The starting design was a nanobody (VHH) of 126 residues, modelled against a DUF4123 domain-containing protein from Xanthomonadaceae. The structures and binding outcomes described here were all computed, and no affinity measurement supports them.

Target sequence: MIDPALLERLRGVAFDGAATARDGVFAVLDGAMVERLPARLAVSGCEYSCLFSGALDPLLEEAAPHLVRLRADDPFGETVLRQGWNDHWGIVLHAGPGMGLYEVRQHLRRHLRVLDAEGRAMFFRFYDPRVFRLVIPQLERQARRDFFGPIRRFVVEDERPDTVLCFESNGALQGRAVALSPATLDTA

Starting nanobody: DVQLVESGGGLVQAGGSLRLSCAASGFTRGYPNSYWGRQAPGKGREWVSGIDALLGDTAYASSVKGRFTISRDNAKNTLYLQMNNLKPEDTALYYCVKSLLPLPLVALGGDALDYWGQGTQVTVSS

The predicted pose of the binder on its target:
Amino acid sequence: MIDPALLERLRGVAFDGAATARDGVFAVLDGAMVERLPARLAVSGCEYSCLFSGALDPLLEEAAPHLVRLRADDPFGETVLRQGWNDHWGIVLHAGPGMGLYEVRQHLRRHLRVLDAEGRAMFFRFYDPRVFRLVIPQLERQARRDFFGPIRRFVVEDERPDTVLCFESNGALQGRAVALSPATLDTA
Amino acid sequence: DVQLVESGGGLVQAGGSLRLSCAASGFTRGYPNSYWGRQAPGKGREWVSGIDALLGDTAYASSVKGRFTISRDNAKNTLYLQMNNLKPEDTALYYCVKSLLPLPLVALGGDALDYWGQGTQVTVSS
């Protein structure tokens, strides 16, 4: 859970960049980390969709990742930042113009599994911020381009609770660190 | 704050079978990937088999495929490894692991996203 003193700056990082002009803002939320995620989304008023296909067993749906379109004035978006940040609820992303929920979903679904050397697929939880910040910077250049696709920015928890990582499609591999506290702002 | 306790190791003749168990406790919900690793004397640790908690995808090292079977019992929070047709080269300390990373990616994380048990010894005599 984020320190309430840092929430306004976090909201700014999550919503005010490219997304305030033309980009859509989305979250991928981890049903394994967010209690009763499908039920909460059903009453949220947000556009959302499970990243898995078809009719799901309720236990599987509860734990599944869900894509949610967020708006800055949305009560659910506020809950995600206030309660979910630093508690590994998921990641935030900005998709380029013309990319709605369906297009972002179809892109993200292509990346839910990774292959081993024998071509066996294993489920890849890129939407866990601890996994994201470790793995994504280590992708080879083409794999990184393929992963971003139409996504221009990911906004992800850092290990430091007062810091946010921003991964730009054409930016630095390790992402850009953004301090949320004036006392921790780096003058370098 | 995940704790893992392995059991079921021992001394067995080549061609024999053993079943390893790993009891997990603590916050395991945030660590959905489970696998067995092993370390033979004088060698590095290597993965053996993995399973994910959500979709049930499984993977096996080529050296054990067809002989070993990974499974889990979610009600008991327990991971199993059924080892059949054991060979002397299977002799190792076997570790239960909970991880944030799927097996194809574990090398990228080193041990940073993993919890490891203390291990259970398997010794296969000729």

Residues are numbered sequentially along each chain, not by an antibody scheme. The binder used all three loops. CDR1 lay along target Ala32, Met33, Arg125 and Arg130. In CDR2, Leu54 and Leu55 rested against target Phe52 and Phe123, while Asp57 formed a salt bridge with target Arg113. CDR3 spread leucines and a proline from the target strand bearing Val114 to the helical surface around Val131, Leu134 and Gln138.

Each step applied its swaps to the current lead, the best design up to that point.

## Step 1: CDR1 tyrosines

Changing Tyr31 to Gln and Tyr35 to Gly was computed to be unfavorable. Tyr31 had only grazed target Arg130, and neither new residue made steady contact. Elsewhere, binder Pro32 left target Arg125, and binder Asp57 lost its hydrogen bond to the target Phe123 backbone, suggesting an indirect cost through the seating of the loops.

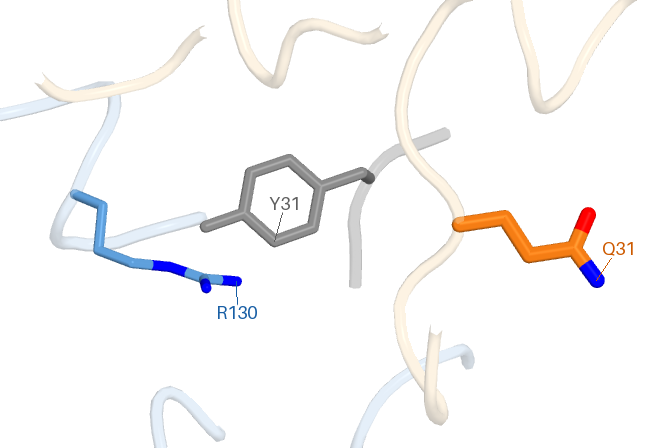
Tyr31 to Gln near target Arg130, with the old side chain gray, the new one orange and target residues blue. Throughout, dashed lines are the polar contacts of just the one model drawn; the discussion ignores those that don't recur across predictions.

## Step 2: Glycines in CDR3

Leu101 to Gly with Pro104 to Gly was computed to be strongly unfavorable. Leu101 had touched target Val131, and Pro104 had covered target Val114, Leu115, Asp116 and Met122. The variant could not be placed reliably, probably because glycine removes nonpolar surface and loosens a loop.

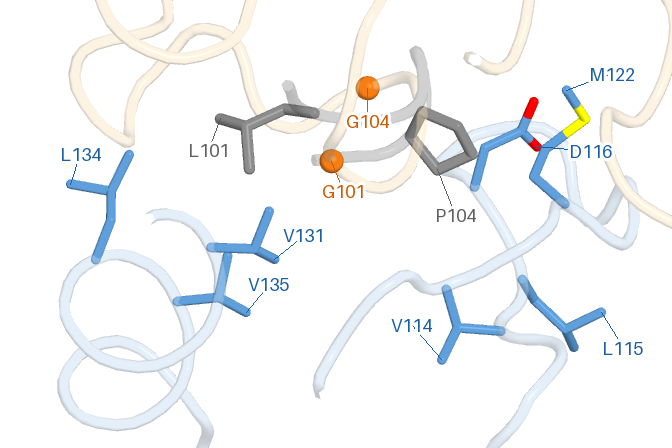
Pro104 to Gly and Leu101 to Gly, with target Val114, Asp116, Met122 and Val131.

## Step 3: Positions 30, 32 and 102

Together, Gly30 to Tyr, Pro32 to Ile and Pro102 to His were computed to be highly unfavorable. Gly30 had hydrogen-bonded through its backbone to target Arg130, Pro32 had met target Arg125, and Pro102 had skimmed the strands nearby. No dependable pose emerged. Glycine and proline both shape backbones, so altered loop geometry was a plausible cause.

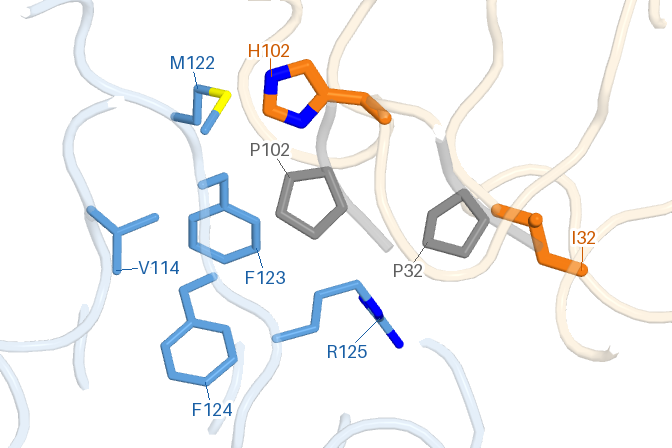
Pro102 to His and Pro32 to Ile, with target Val114, Met122, Phe123 and Arg125.

## Step 4: Positions 31 and 32

The pairing of Tyr31 to Gln and Pro32 to Tyr was computed to be favorable, and it became the current lead. Gln31 now lay against target Met33 and Arg125 and hydrogen-bonded to Arg130, a role suited to its slim, polar side chain. Tyr32 only brushed target Arg130. Gln31 had made no steady contact in step 1, so its value seemed to depend on its neighbors.

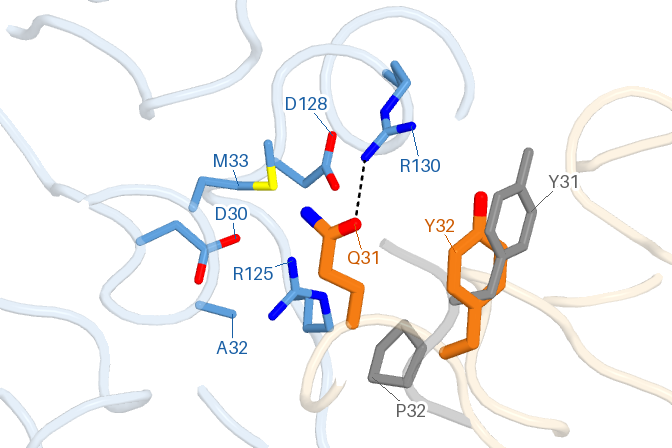
Tyr31 to Gln and Pro32 to Tyr near target Met33, Arg125 and Arg130, with the old binder laid onto the new pose.

## Step 5: Rings in CDR3

Leu100 to His and Leu108 to Phe were computed to be markedly unfavorable. His100 gained a hydrogen bond to target Arg130, but binder Gln31 lost its own. Phe108 gave up the packing and backbone hydrogen bond that leucine had made with target Gln138. The new bond apparently did not repay these losses.

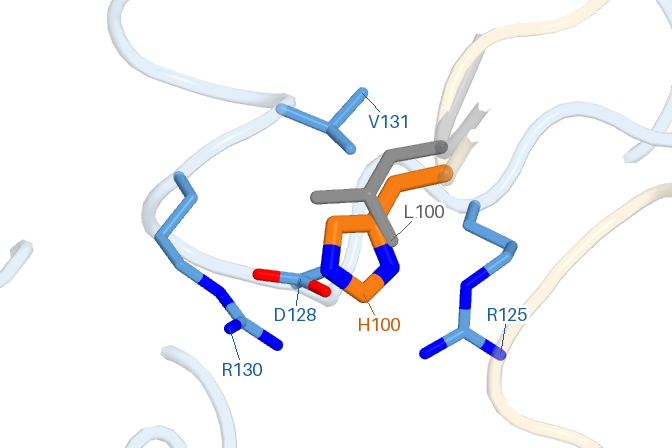
Leu100 to His, with target Arg125, Asp128, Arg130 and Val131.

## Step 6: Positions 29, 104 and 109

A step combining Arg29 to Asn, Pro104 to Ile and Gly109 to Phe was computed to be unfavorable. Position 29 remained marginal. Ile104 kept only target Asp116 from the proline's broad footprint. Phe109 reached target Leu134, Val135 and Gln138, but binder Leu108 lost its hold on Gln138, as though displaced by the ring.

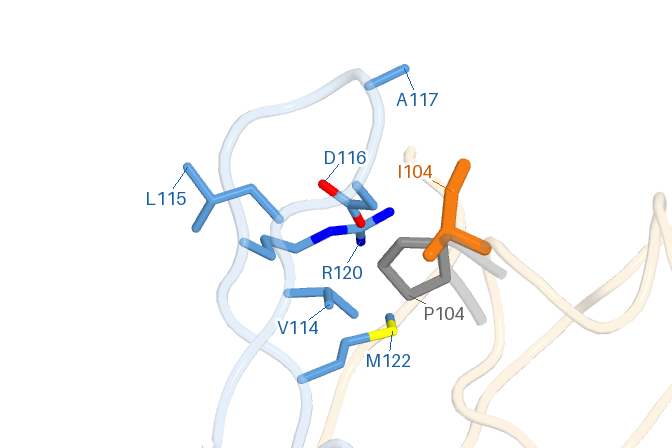
Pro104 to Ile, with target Val114, Asp116, Arg120 and Met122.

## Step 7: Positions 33 and 52

Swapping Asn33 to Lys and Asp52 to Thr was computed to be very unfavorable. Asn33 had lacked a steady partner, while Asp52 had touched target Phe123. The variant's placement was too uncertain for contacts to explain the result.

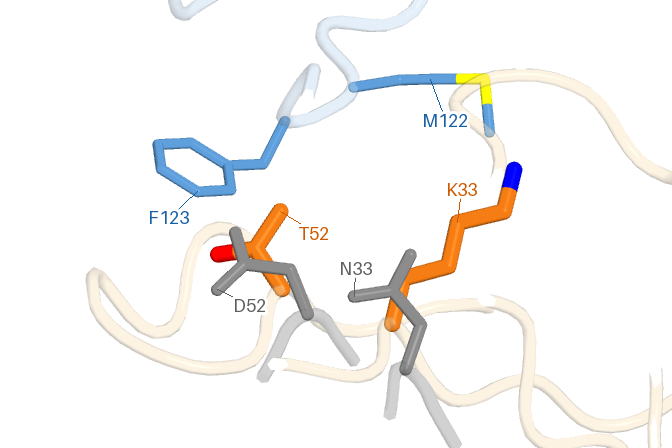
Asp52 to Thr and Asn33 to Lys, with target Met122 and Phe123.

## Step 8: Positions 104 and 109

Pro104 to Ile and Gly109 to Phe, this time with Arg29 retained, were computed to be unfavorable. Ile104 met target Val114 and Asp116 but missed Met122. Phe109 again covered the target helix, and binder Leu108 again lost its backbone bond to target Gln138. The setback in step 6 therefore did not require Asn29.

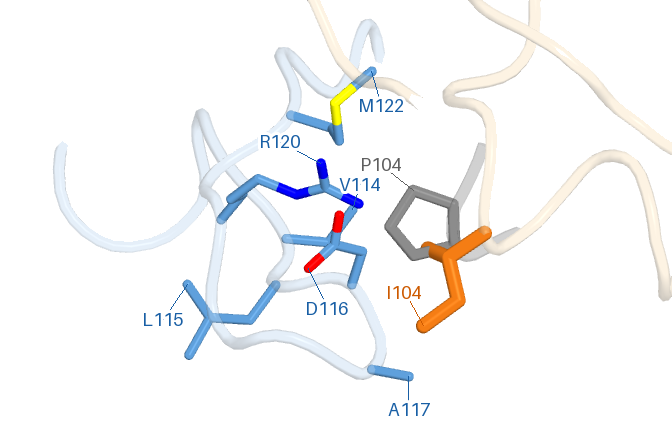
Pro104 to Ile beside target Val114, Leu115, Asp116 and Met122.

## Step 9: Positions 52 and 113

Asp52 to Ser with Leu113 to Tyr was computed to be favorable, and both swaps were carried forward. Ser52 touched target Met122, and Tyr113 added target Arg130 to the existing contact with Leu134. Binder Asp57 recovered its bond to the target Phe123 backbone, lost in step 4. A small neutral residue may have suited this nonpolar patch better than a carboxylate, which is costly to strip of water.

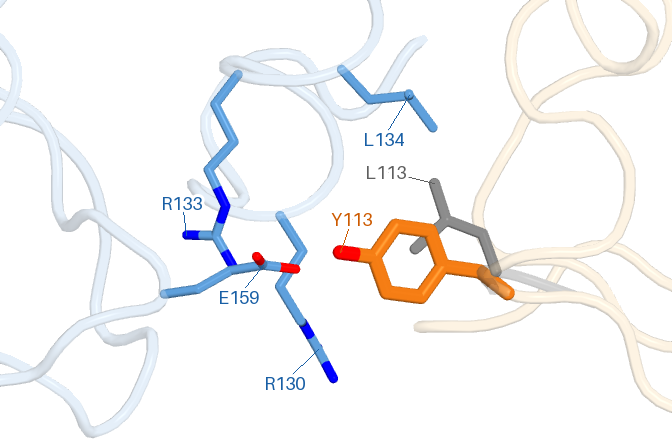
Leu113 to Tyr, with target Arg130, Arg133, Leu134 and Glu159.

## Step 10: Positions 52 and 109

Returning Ser52 to Asp while changing Gly109 to Phe was computed to be unfavorable. Asp52 traded target Met122 for Phe123. Phe109 settled on target Leu134, Val135 and Gln138, and binder Leu108 was detached from Gln138. Every variant carrying Phe109 had lost that backbone hydrogen bond.

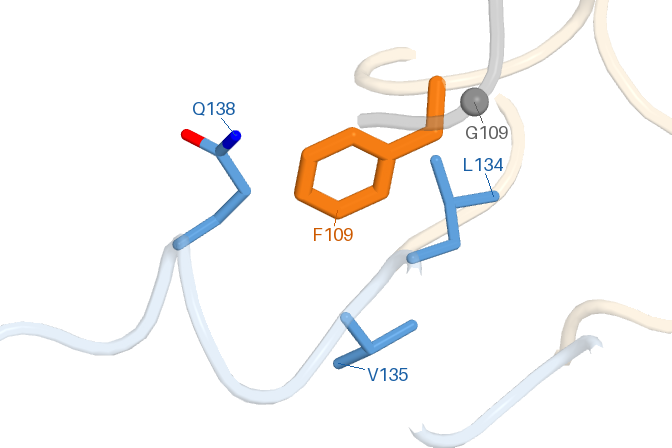
Gly109 to Phe, with target Leu134, Val135 and Gln138.

## Step 11: Positions 35, 104 and 113

Tyr35 to Gly, Pro104 to Ile and Tyr113 to Leu were jointly computed to be favorable, giving a new current lead. Gly35 surrendered contact with target Met122, while Ile104 spanned target Val114, Asp116, Arg120 and Met122. Leu113 kept the tyrosine's partners, and binder Ser62 gained a hydrogen bond to target Glu118. Isoleucine covered more here than in steps 6 and 8, perhaps because Tyr35 had made room or because Phe109 was absent.

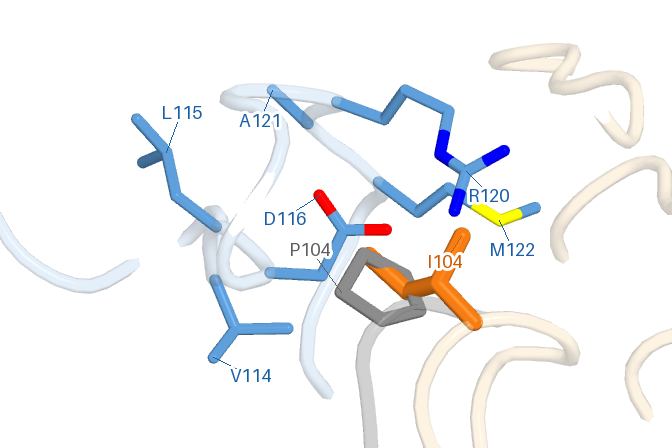
Pro104 to Ile among target Val114, Asp116, Arg120 and Met122.

## Step 12: Positions 52 and 55

Ser52 to Asp with Leu55 to Gly was computed to be sharply unfavorable. Position 52 touched target Phe123 both before and after, but Gly55 abandoned the target Phe52 and Phe123 rings. Uncovering that aromatic patch probably hurt, though the restored charge may have contributed.

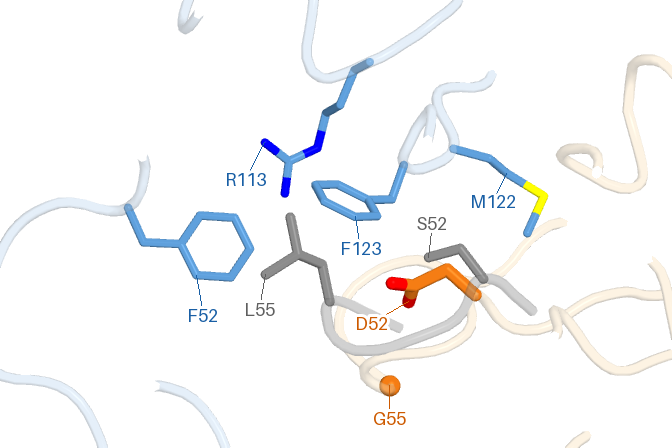
Ser52 to Asp and Leu55 to Gly, with target Phe52, Arg113, Met122 and Phe123.

## Step 13: Positions 54 and 100

Leu54 to Ile and Leu100 to Tyr were computed to be strongly unfavorable. Ile54, which branches closer to the backbone, no longer reached target Leu60, and binder Asp57 lost its bond to the target Phe123 backbone. Tyr100 hydrogen-bonded to target Arg130, but as with histidine, that bond brought no net gain.

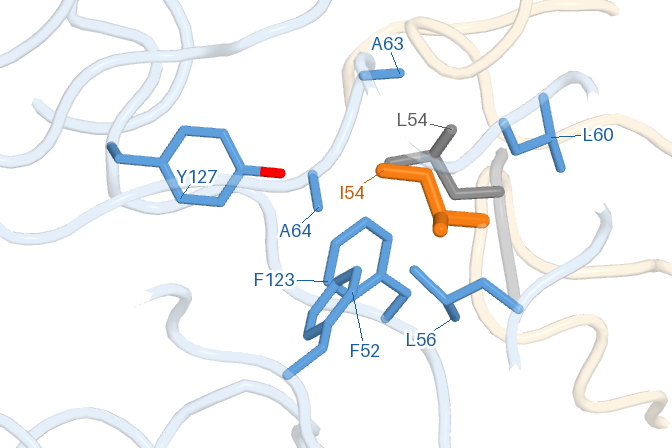
Leu54 to Ile, with target Phe52, Leu60, Ala63 and Phe123.

## Step 14: Positions 100 and 109

The combination of Leu100 to Pro and Gly109 to Ser was computed to be highly unfavorable. Leucine had rested against target Arg130, whereas proline made only glancing contacts. Ser109, like glycine, scarcely met target Leu134. Lost packing at position 100 was the visible change, although either swap could have strained CDR3.

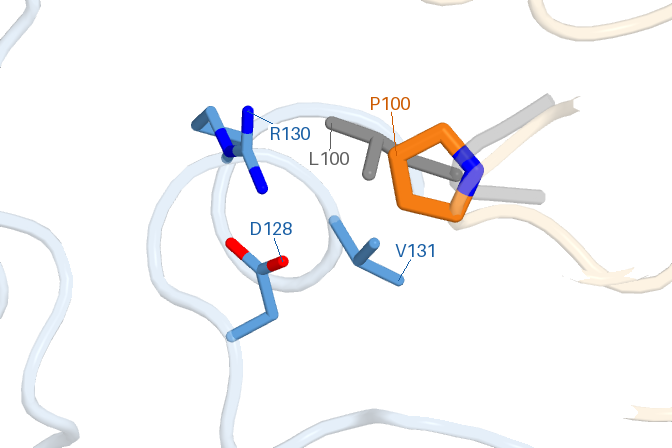
Leu100 to Pro, with target Asp128, Arg130 and Val131.

## Step 15: Positions 31 and 52

Two reversions, Gln31 to Tyr and Ser52 to Asp, were computed to be very unfavorable. Tyr31 touched target Ala32 instead of Met33, and binder residues 30 and 31 both lost their backbone hydrogen bonds to target Arg125. Asp52 stayed against target Phe123. The bulky ring may have shifted CDR1, but its effect was not separated from the aspartate's.

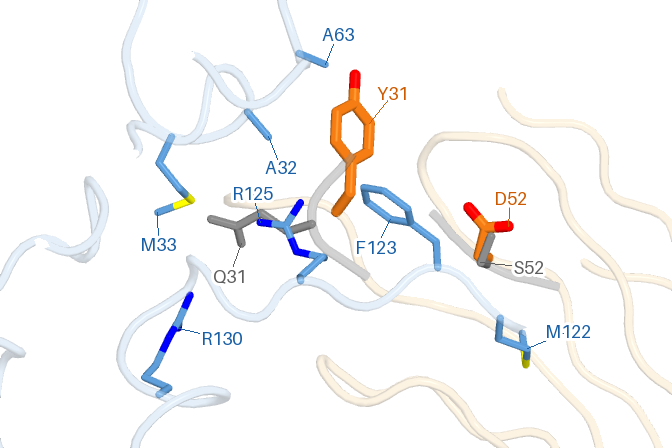
Gln31 to Tyr and Ser52 to Asp, with target Ala32, Met33, Phe123 and Arg125.

## Step 16: Positions 52, 109 and 113

Ser52 to Asn, Gly109 to Asp and Leu113 to Arg were computed to be markedly unfavorable. Asn52 added a hydrogen bond to the target Phe123 backbone, and Asp109 found no steady partner. Binder Arg113 formed a salt bridge with target Glu159, but it left target Arg130 and Leu134 and approached the like-charged Arg133. Repulsion and lost nonpolar contact plausibly outweighed the gains.

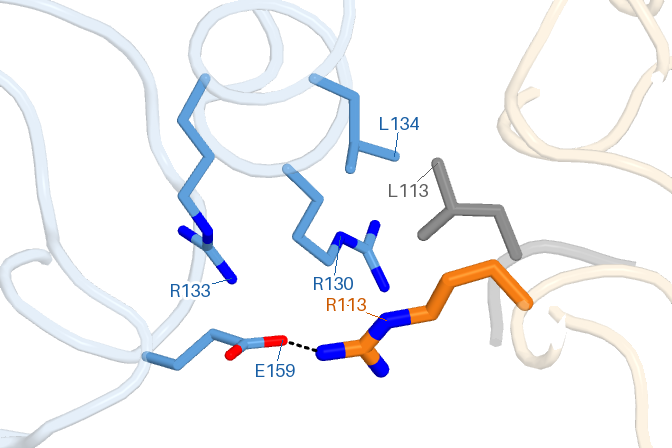
Leu113 to Arg, with target Arg130, Arg133, Leu134 and Glu159.

## Step 17: Positions 54 and 57

Changing Leu54 to Ile and Asp57 to Gly was computed to be sharply unfavorable. Leu54 had nestled among target Phe52, Leu60, Ala63 and Phe123, while Asp57 had paired with target Arg113 and the Phe123 backbone. No reliable pose was found, consistent with disturbing both the nonpolar and polar anchors of CDR2.

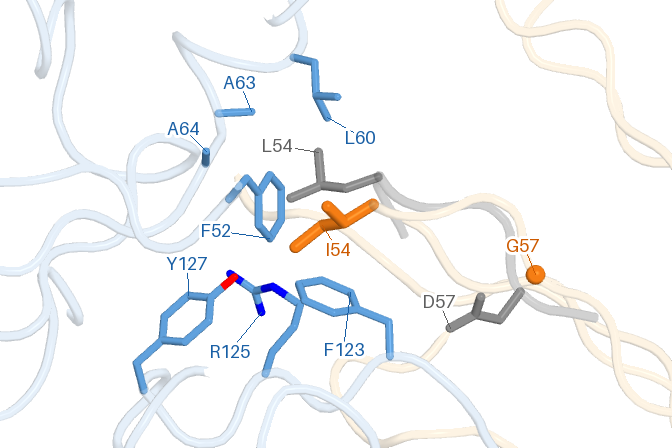
Leu54 to Ile and Asp57 to Gly near target Phe52, Leu60 and Phe123, with the variant laid onto the earlier design's pose.

## Step 18: Positions 54, 102 and 105

Leu54 to Asn, Pro102 to Gly and Leu105 to Arg were computed to be strongly unfavorable. The original residues had covered the target's Phe52 patch, Met122 and Val114, respectively. The variant had no trustworthy placement, probably because polar, flexible and charged replacements matched those nonpolar surfaces poorly.

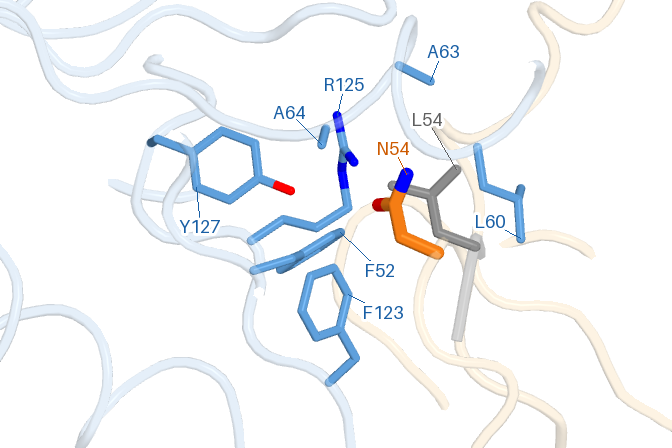
Leu54 to Asn, with target Phe52, Leu60, Ala63 and Phe123.

## The resulting design

The best design was the lead from step 11, which carried Tyr31 to Gln, Pro32 to Tyr, Tyr35 to Gly, Asp52 to Ser and Pro104 to Ile. It was computed to be far more favorable than the start, with a confidently predicted interface.

Final nanobody: DVQLVESGGGLVQAGGSLRLSCAASGFTRGQYNSGWGRQAPGKGREWVSGISALLGDTAYASSVKGRFTISRDNAKNTLYLQMNNLKPEDTALYYCVKSLLPLILVALGGDALDYWGQGTQVTVSS

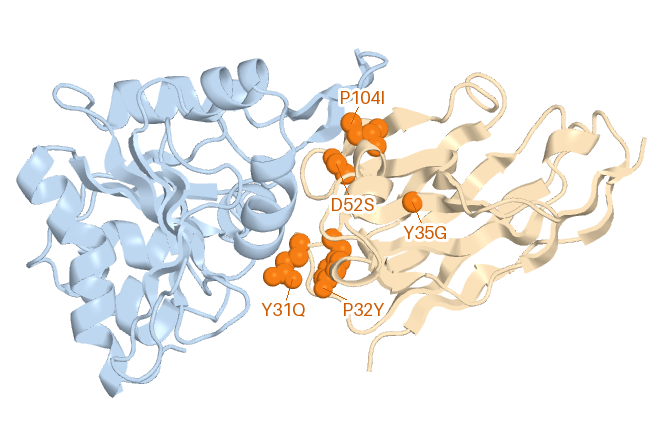
The whole final complex, with the target pale blue, the binder pale orange and side chains differing from the start as orange spheres.

Because swaps came in groups, individual preferences remained inferences. In CDR2, the predictions favored leucines at 54 and 55 against target Phe52 and Phe123, a small neutral serine at 52, and Asp57 facing target Arg113. In CDR1, they favored Gln31 alongside Tyr32, with the backbone of residues 30 and 31 bonded to target Arg125. In CDR3, they favored nonpolar side chains: Pro102, Ile104 (accompanied by Gly35) and Leu105 over target Val114 and Met122, and leucines at 100, 101, 108 and 113 along the target helix from Arg130 to Gln138.

The predictions disfavored designs that stripped these anchors to glycine, charged the nonpolar contacts, replaced Leu54 or Leu100, or enlarged Gly109. An added hydrogen bond or salt bridge did not rescue designs that gave up close nonpolar fit.